Mutating an antibody Fv against a Vibrio GIY-YIG domain-containing protein

Target sequence: MEYDFEGLYFGDWKPWSSLSNSWKHQDIPQQFGIYGVYLLATFDSEEKVKPFAPENMPSDIIYIGMSSHIDRRLSSSHKAIKRYRKISGDRALEKLWVIKADSKWNNSKDKVEGQAYVAYWERLLLLNYVRAYKTFPLLNSQ

Starting heavy chain (HC) and light chain (LC), each numbered sequentially: VH: EVKLVESGGDLVKPGGSLKLSCAASGFTFSDSRMSWVRQTPDKRLEWVATIIDEDDETYYPDSVKGRFTISRDNAKNTLYLQIDSLKSEDTAIYFCARRDTKSDESYWGQGTSVTVSS VL: DIVMTQSPATLSVTPGDRVSLSCRASQTIAIFLHWYQQKSHESPRLLIKFASTLDSGIPSRFSGSGSGSDFTLSINSVEPEDVGVYYCQNAFGGRITFGGGTKLEIK

In silico complex, binder last:
Amino acid sequence: MEYDFEGLYFGDWKPWSSLSNSWKHQDIPQQFGIYGVYLLATFDSEEKVKPFAPENMPSDIIYIGMSSHIDRRLSSSHKAIKRYRKISGDRALEKLWVIKADSKWNNSKDKVEGQAYVAYWERLLLLNYVRAYKTFPLLNSQ
Amino acid sequence: EVKLVESGGDLVKPGGSLKLSCAASGFTFSDSRMSWVRQTPDKRLEWVATIIDEDDETYYPDSVKGRFTISRDNAKNTLYLQIDSLKSEDTAIYFCARRDTKSDESYWGQGTSVTVSS
Amino acid sequence: DIVMTQSPATLSVTPGDRVSLSCRASQTIAIFLHWYQQKSHESPRLLIKFASTLDSGIPSRFSGSGSGSDFTLSINSVEPEDVGVYYCQNAFGGRITFGGGTKLEIK
């Protein structure tokens, strides 16, 4: 039971501009979760993309959030994307990369417990980032 | 094609007020991020105000907050900086700067000189 | 506000030298770092945007690197026209703070 904290399936970095409404998680079983976490980062080019691990996150991450529709693309009207465009300009979207993480609990009949695990993981990722860099990600600063 | 021309710099006494203008042409003014940046006599660049987008969201450093007010008139394509309670530390060349949100190109005017002296 | 710290304050070089200018932010600013060049009696000119992307028309001898809080501007082979002051700028959001500058001189 305590073992289930590790129930996120992290995908790979993908350019935000290349995502579609039916984005597929090829490293995750064919079931798309409803709840999950996503991370936004900025990389100048594909060659500059840094590896991601929950315990060793690159400083280039600018937002960590939950989604109730992790199987959908983050639209240009999404709160975080809209804020990023406003403060960084339209060309900055070309530098934006996304990791989505699906919850293994989305296959569970207990949606409330699944939501709680995703919320816990989101906060754990934020904590790990703050421990590494002594500040929240740029778009998470309240 | 893009042109920014500052005006309104003057010699003023401490405690006075001054309003700077920046006349703009060659771009869509209402969609722009615009800033005032000053260069002090020691050649340091100091950002003093930003206005972003149609929402006119404004930002100021603590050193000028409450004394400086950035605004714009989209009908006249003009950016303004109201400077109140002038201090000797406000002596500088004031530049109007624009970053194009679509191309990320940066444009600066030639500056207007403000001197605060007793 | 995010403090931008540049070093060295002055850099004296011979044409053809490879040089590096340092900029450090007081907290991570990801890739949101711009570099400007200012020549005597001119307004600042954008050189590098988003830490490493050259602005249009900038010679390829200029390059930028870094992300997070530590950034470098490099000039592969300095030319006499490169004399001036170089500023880094936090480019995230509306609070666009500047470093103190590095003056580049020819010996």

All structures and effects reported here are computed predictions, not measurements.

Design 1. Consider HC E57I + HC R99E + LC G93D. HC E57 forms salt bridges with target R83 and K86, HC R99 hydrogen-bonds to the backbone of target I87, and LC G93 grazes I87. Predicted affinity falls far below the starting design's. No reliable pose emerges, plausibly because isoleucine cannot form salt bridges and glutamate cannot replace arginine as a hydrogen-bond donor.

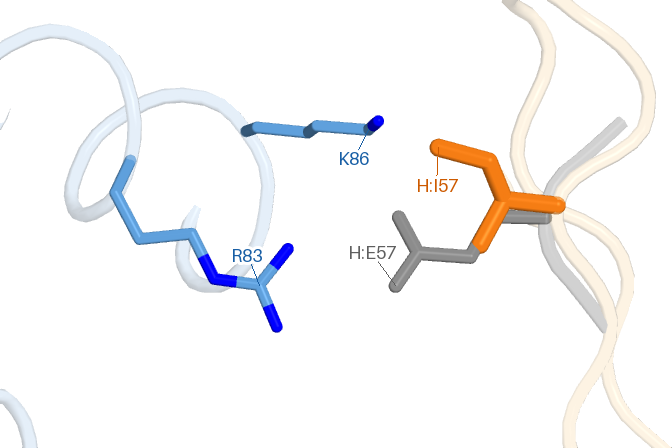
HC E57I overlaid on the earlier pose near target R83 and K86, with the old side chain gray, the new one orange and target residues blue. In every panel, a dashed line is a polar contact in that particular model; the discussion ignores those that don't recur across predictions.

Design 2. In HC R33E + LC S52D, the original residues hydrogen-bond to the target's I87 backbone and D44, respectively. The pair is predicted to destabilize the complex greatly, leaving its geometry uncertain. Glutamate may fail as a backbone partner, and aspartate may repel D44.

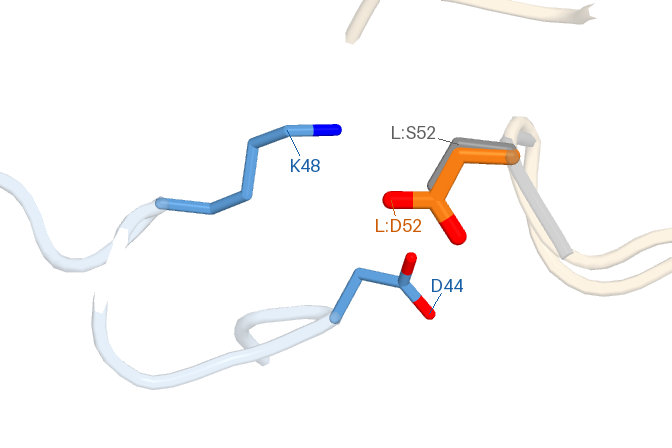
LC S52D overlaid on the earlier pose near target D44 and K48.

Design 3. HC R33S + LC S52T alters the same two hydrogen-bonding residues. The modelled complex seems more loosely bound. Threonine keeps the bond to target D44, but serine makes no lasting contact, and HC Y59 loses its bond to target R83. Serine is probably too short to reach the target backbone.

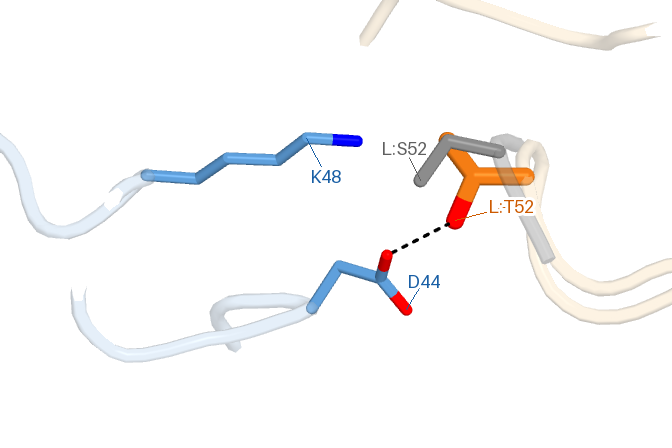
LC S52T with target D44 and K48.

Design 4. LC I31T + LC S52Q replaces an isoleucine resting against target T42 and K95, and the serine bonded to target D44. Binding is predicted to be much weaker. Without a dependable pose the reason is tentative: threonine offers less nonpolar surface, and glutamine may be too long.

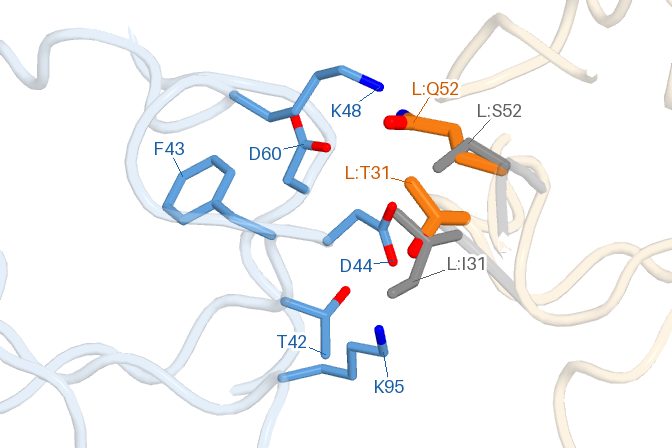
LC I31T + LC S52Q overlaid on the earlier pose near target T42, D44 and K95.

Design 5. As for LC Q27F + LC F32L, the glutamine brushes target T135 and L138, while the phenylalanine lies against target T42, Y84, S88 and L138. The binder is expected to bind far worse and cannot be placed reliably. Leucine may fill this site less well than a flat ring.

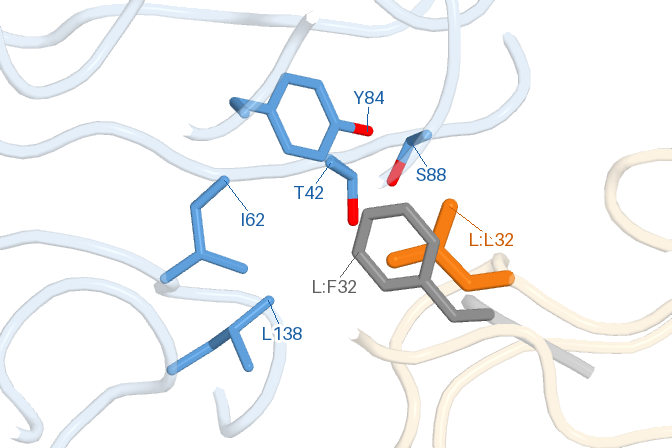
LC F32L with target T42, Y84, S88 and L138.

Design 6. Consider HC I52W + LC F92Y. HC I52 rests on target K86, and LC F92 on target I87, L138 and L139. Predicted affinity is sharply lowered, with no trustworthy pose. Tryptophan may crowd K86, and tyrosine may push a hydroxyl into a nonpolar patch.

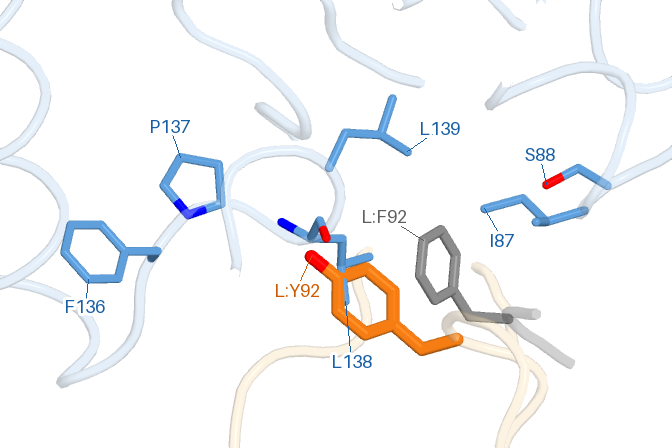
LC F92Y overlaid on the earlier pose near target I87, L138 and L139.

Design 7. LC F92N + LC G93L replaces that same phenylalanine and the glycine skimming target I87. The mutations destabilize the modelled complex. Leucine gains contact with target K86 and I87, but asparagine only grazes I87 and L138, and HC E57 loses its salt bridge to target R83. The added packing apparently cannot offset these losses.

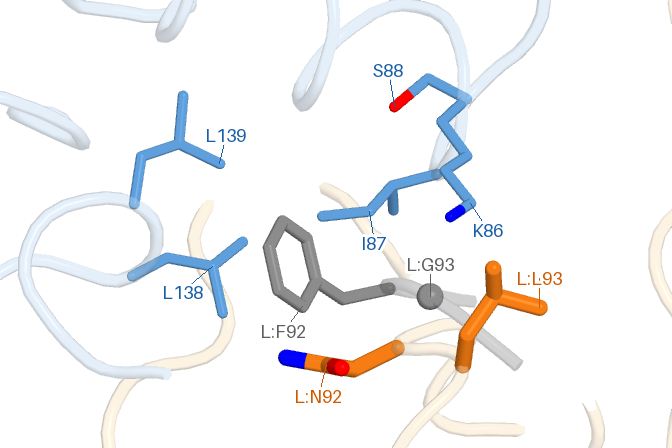
LC F92N + LC G93L with target K86, I87, L138 and L139.

Design 8. In HC S103T + LC T53E, the serine lightly touches target R91, and the threonine hydrogen-bonds to target D44 and K95. The predicted complex seems more tightly bound, making this the best design so far. HC T103 still only brushes R91, whereas LC E53 forms salt bridges with R91 and K95. These probably outweigh its closeness to the like-charged D44.

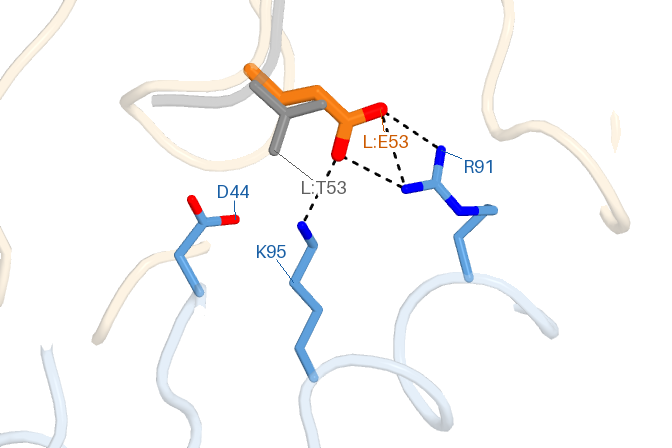
LC T53E with target D44, R91 and K95.

Design 9. HC Y59D + HC T101N + LC F32Y is built on design 8. There HC Y59 grazes target R83, HC T101 shares a backbone hydrogen bond with target D90, and LC F32 contacts target T42, Y84 and L138. Predicted binding is greatly weakened. No convincing pose remains to separate the effects, though the hydroxyl added at LC 32 may be hard to bury.

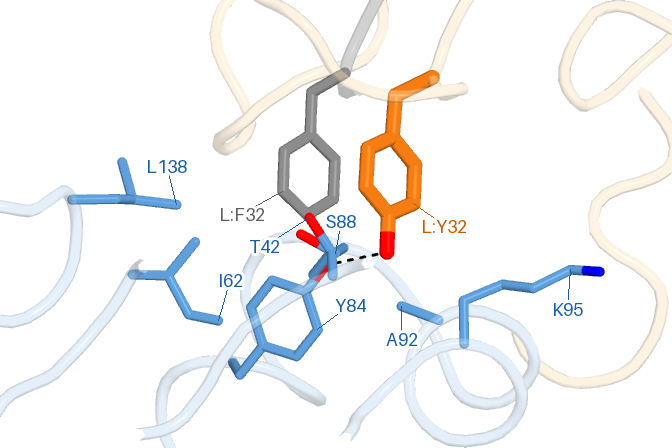
LC F32Y with target T42, Y84 and L138.

Design 10. As for HC R33H + HC D56N, the arginine bonds to the target's I87 backbone, and the aspartate has no steady contact. The binder is predicted to bind better, and this becomes the best design so far. HC H33 bonds to the target's K86 backbone and lies against I87, HC R99 gains a bond to the target's S88 backbone, and HC N56 stays unengaged. Histidine likely helps by combining a donor with a ring, which glutamate and serine cannot do, although the mutations are not tested separately.

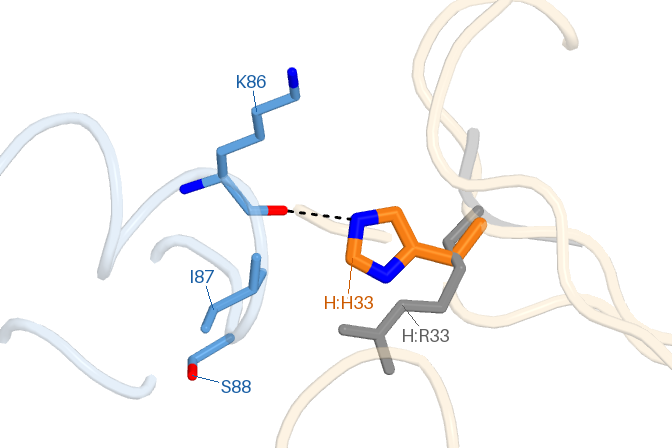
HC R33H with target K86, I87 and S88.

Design 11. Consider HC R99L + LC F92W, made on design 10. The arginine bonds to the backbone of target I87 and S88, and the phenylalanine contacts target I87, L138, L139 and Q142. Predicted affinity drops steeply. The binder shifts, and neither new residue holds a contact. Leucine cannot supply the hydrogen bonds, and tryptophan may be too bulky.

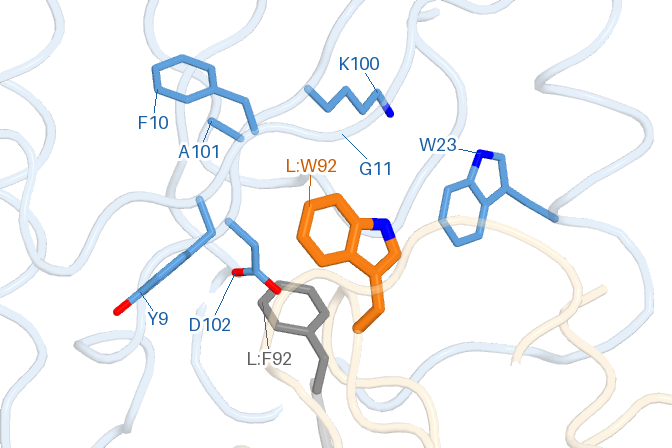
LC F92W, with the old binder overlaid on the new pose, near target Y9, F10 and W23.

Design 12. In LC A30L + LC F50Q, the alanine skims target T42, D60, I62 and L138, and the phenylalanine lies on target R91, A92 and K95. The pair is predicted to destabilize the complex severely, leaving the pose unresolved. Leucine may lack room, and glutamine gives up a broad packing face.

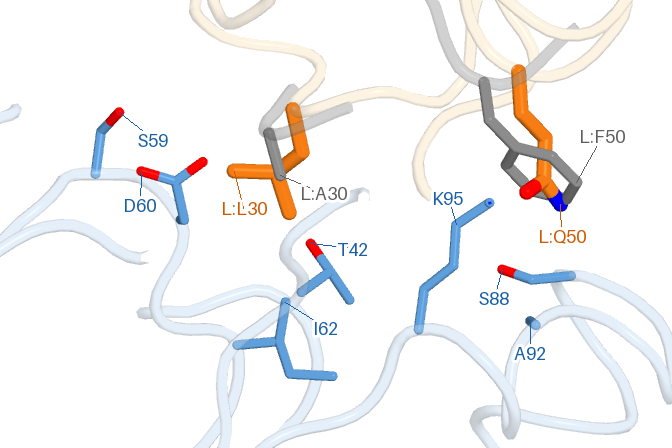
LC A30L + LC F50Q with target T42, I62, A92 and K95.

Design 13. HC D104R + LC F32Y changes an aspartate resting on target R91 and the ring against target T42, Y84 and L138. The modelled complex seems far more loosely bound, with no secure placement. Arginine may repel R91, but LC F32Y also appears in design 9, so either mutation could be responsible.

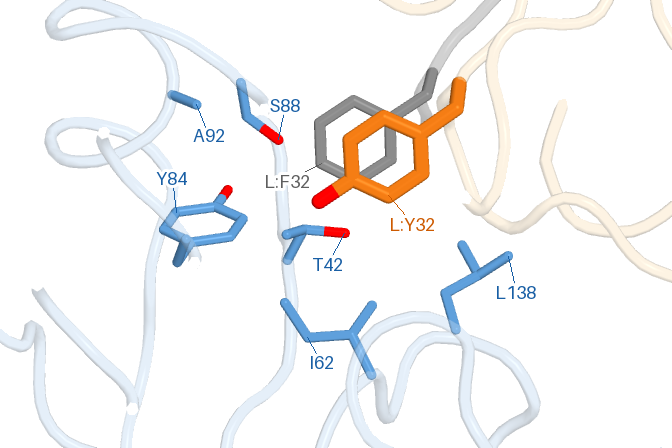
LC F32Y overlaid on the earlier pose near target T42, Y84 and L138.

Design 14. HC I52L + LC A30N replaces the isoleucine on target K86 and the alanine near target T42, D60, I62 and L138. Binding is predicted to be much weaker, and no dependable contacts are available to explain it. Both positions may be sensitive to shape, as designs 6 and 12 would also suggest.

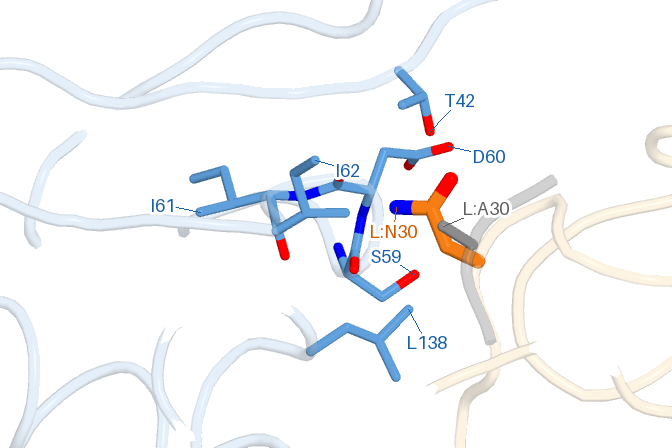
LC A30N overlaid on the earlier pose near target T42, D60, I62 and L138.

Design 15. As for HC D104G + LC A51I + LC D55S, only HC D104 has a steady contact beforehand, with target R91. The binder is predicted to bind better than design 10, and all three mutations are kept. Glycine barely reaches R91, LC I51 settles against target D44, and LC S55 remains unengaged. HC T101 gains a backbone bond to R91, and LC K49 moves away from that like charge. Added packing and a better fit around R91 may both contribute.

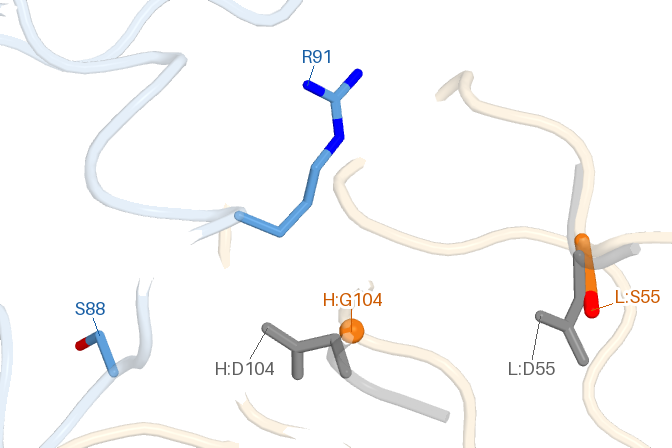
HC D104G + LC D55S with target S88 and R91.

Design 15 is the best overall, with predicted binding far better than the start and a confidently modelled interface. It carries HC R33H + HC D56N + HC S103T + HC D104G + LC A51I + LC T53E + LC D55S.

Final sequences: VH: EVKLVESGGDLVKPGGSLKLSCAASGFTFSDSHMSWVRQTPDKRLEWVATIIDEDNETYYPDSVKGRFTISRDNAKNTLYLQIDSLKSEDTAIYFCARRDTKTGESYWGQGTSVTVSS VL: DIVMTQSPATLSVTPGDRVSLSCRASQTIAIFLHWYQQKSHESPRLLIKFISELSSGIPSRFSGSGSGSDFTLSINSVEPEDVGVYYCQNAFGGRITFGGGTKLEIK

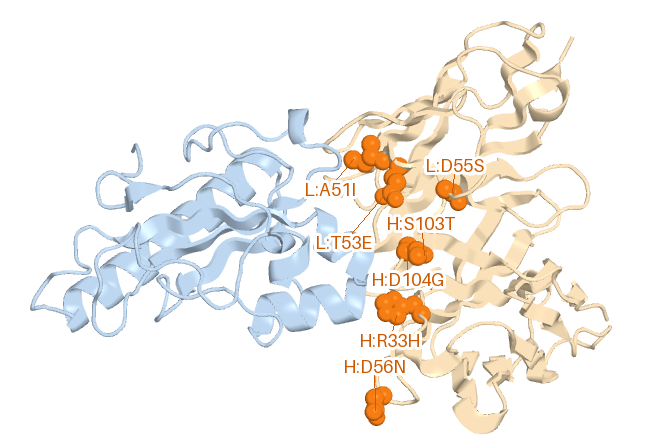
The final complex, with the target pale blue, the binder pale orange and side chains that differ from the start as orange spheres.

The predictions favor acidic partners for the target's basic residues: HC D53 for K86, HC E57 for R83 and K86, and LC E53 for R91 and K95. They favor hydrogen-bond donors at HC 33 (histidine) and HC 99 (arginine) for the target backbone at K86 and I87, with HC T101 pairing along the backbone of D90 and R91. Phenylalanines at LC 32 and LC 92 cover the target's nonpolar Y84, I87, L138 and L139, and another at LC 50 lies across R91, A92 and K95. Isoleucines at HC 52, LC 31 and LC 51 add packing, and a small hydroxyl at LC 52 serves target D44.

The predictions disfavor replacing those phenylalanines, even with other aromatics, as well as removing the backbone-binding donors, enlarging LC A30 or placing an acid at LC 52. Because every design changes several residues together, each single-position preference remains an inference.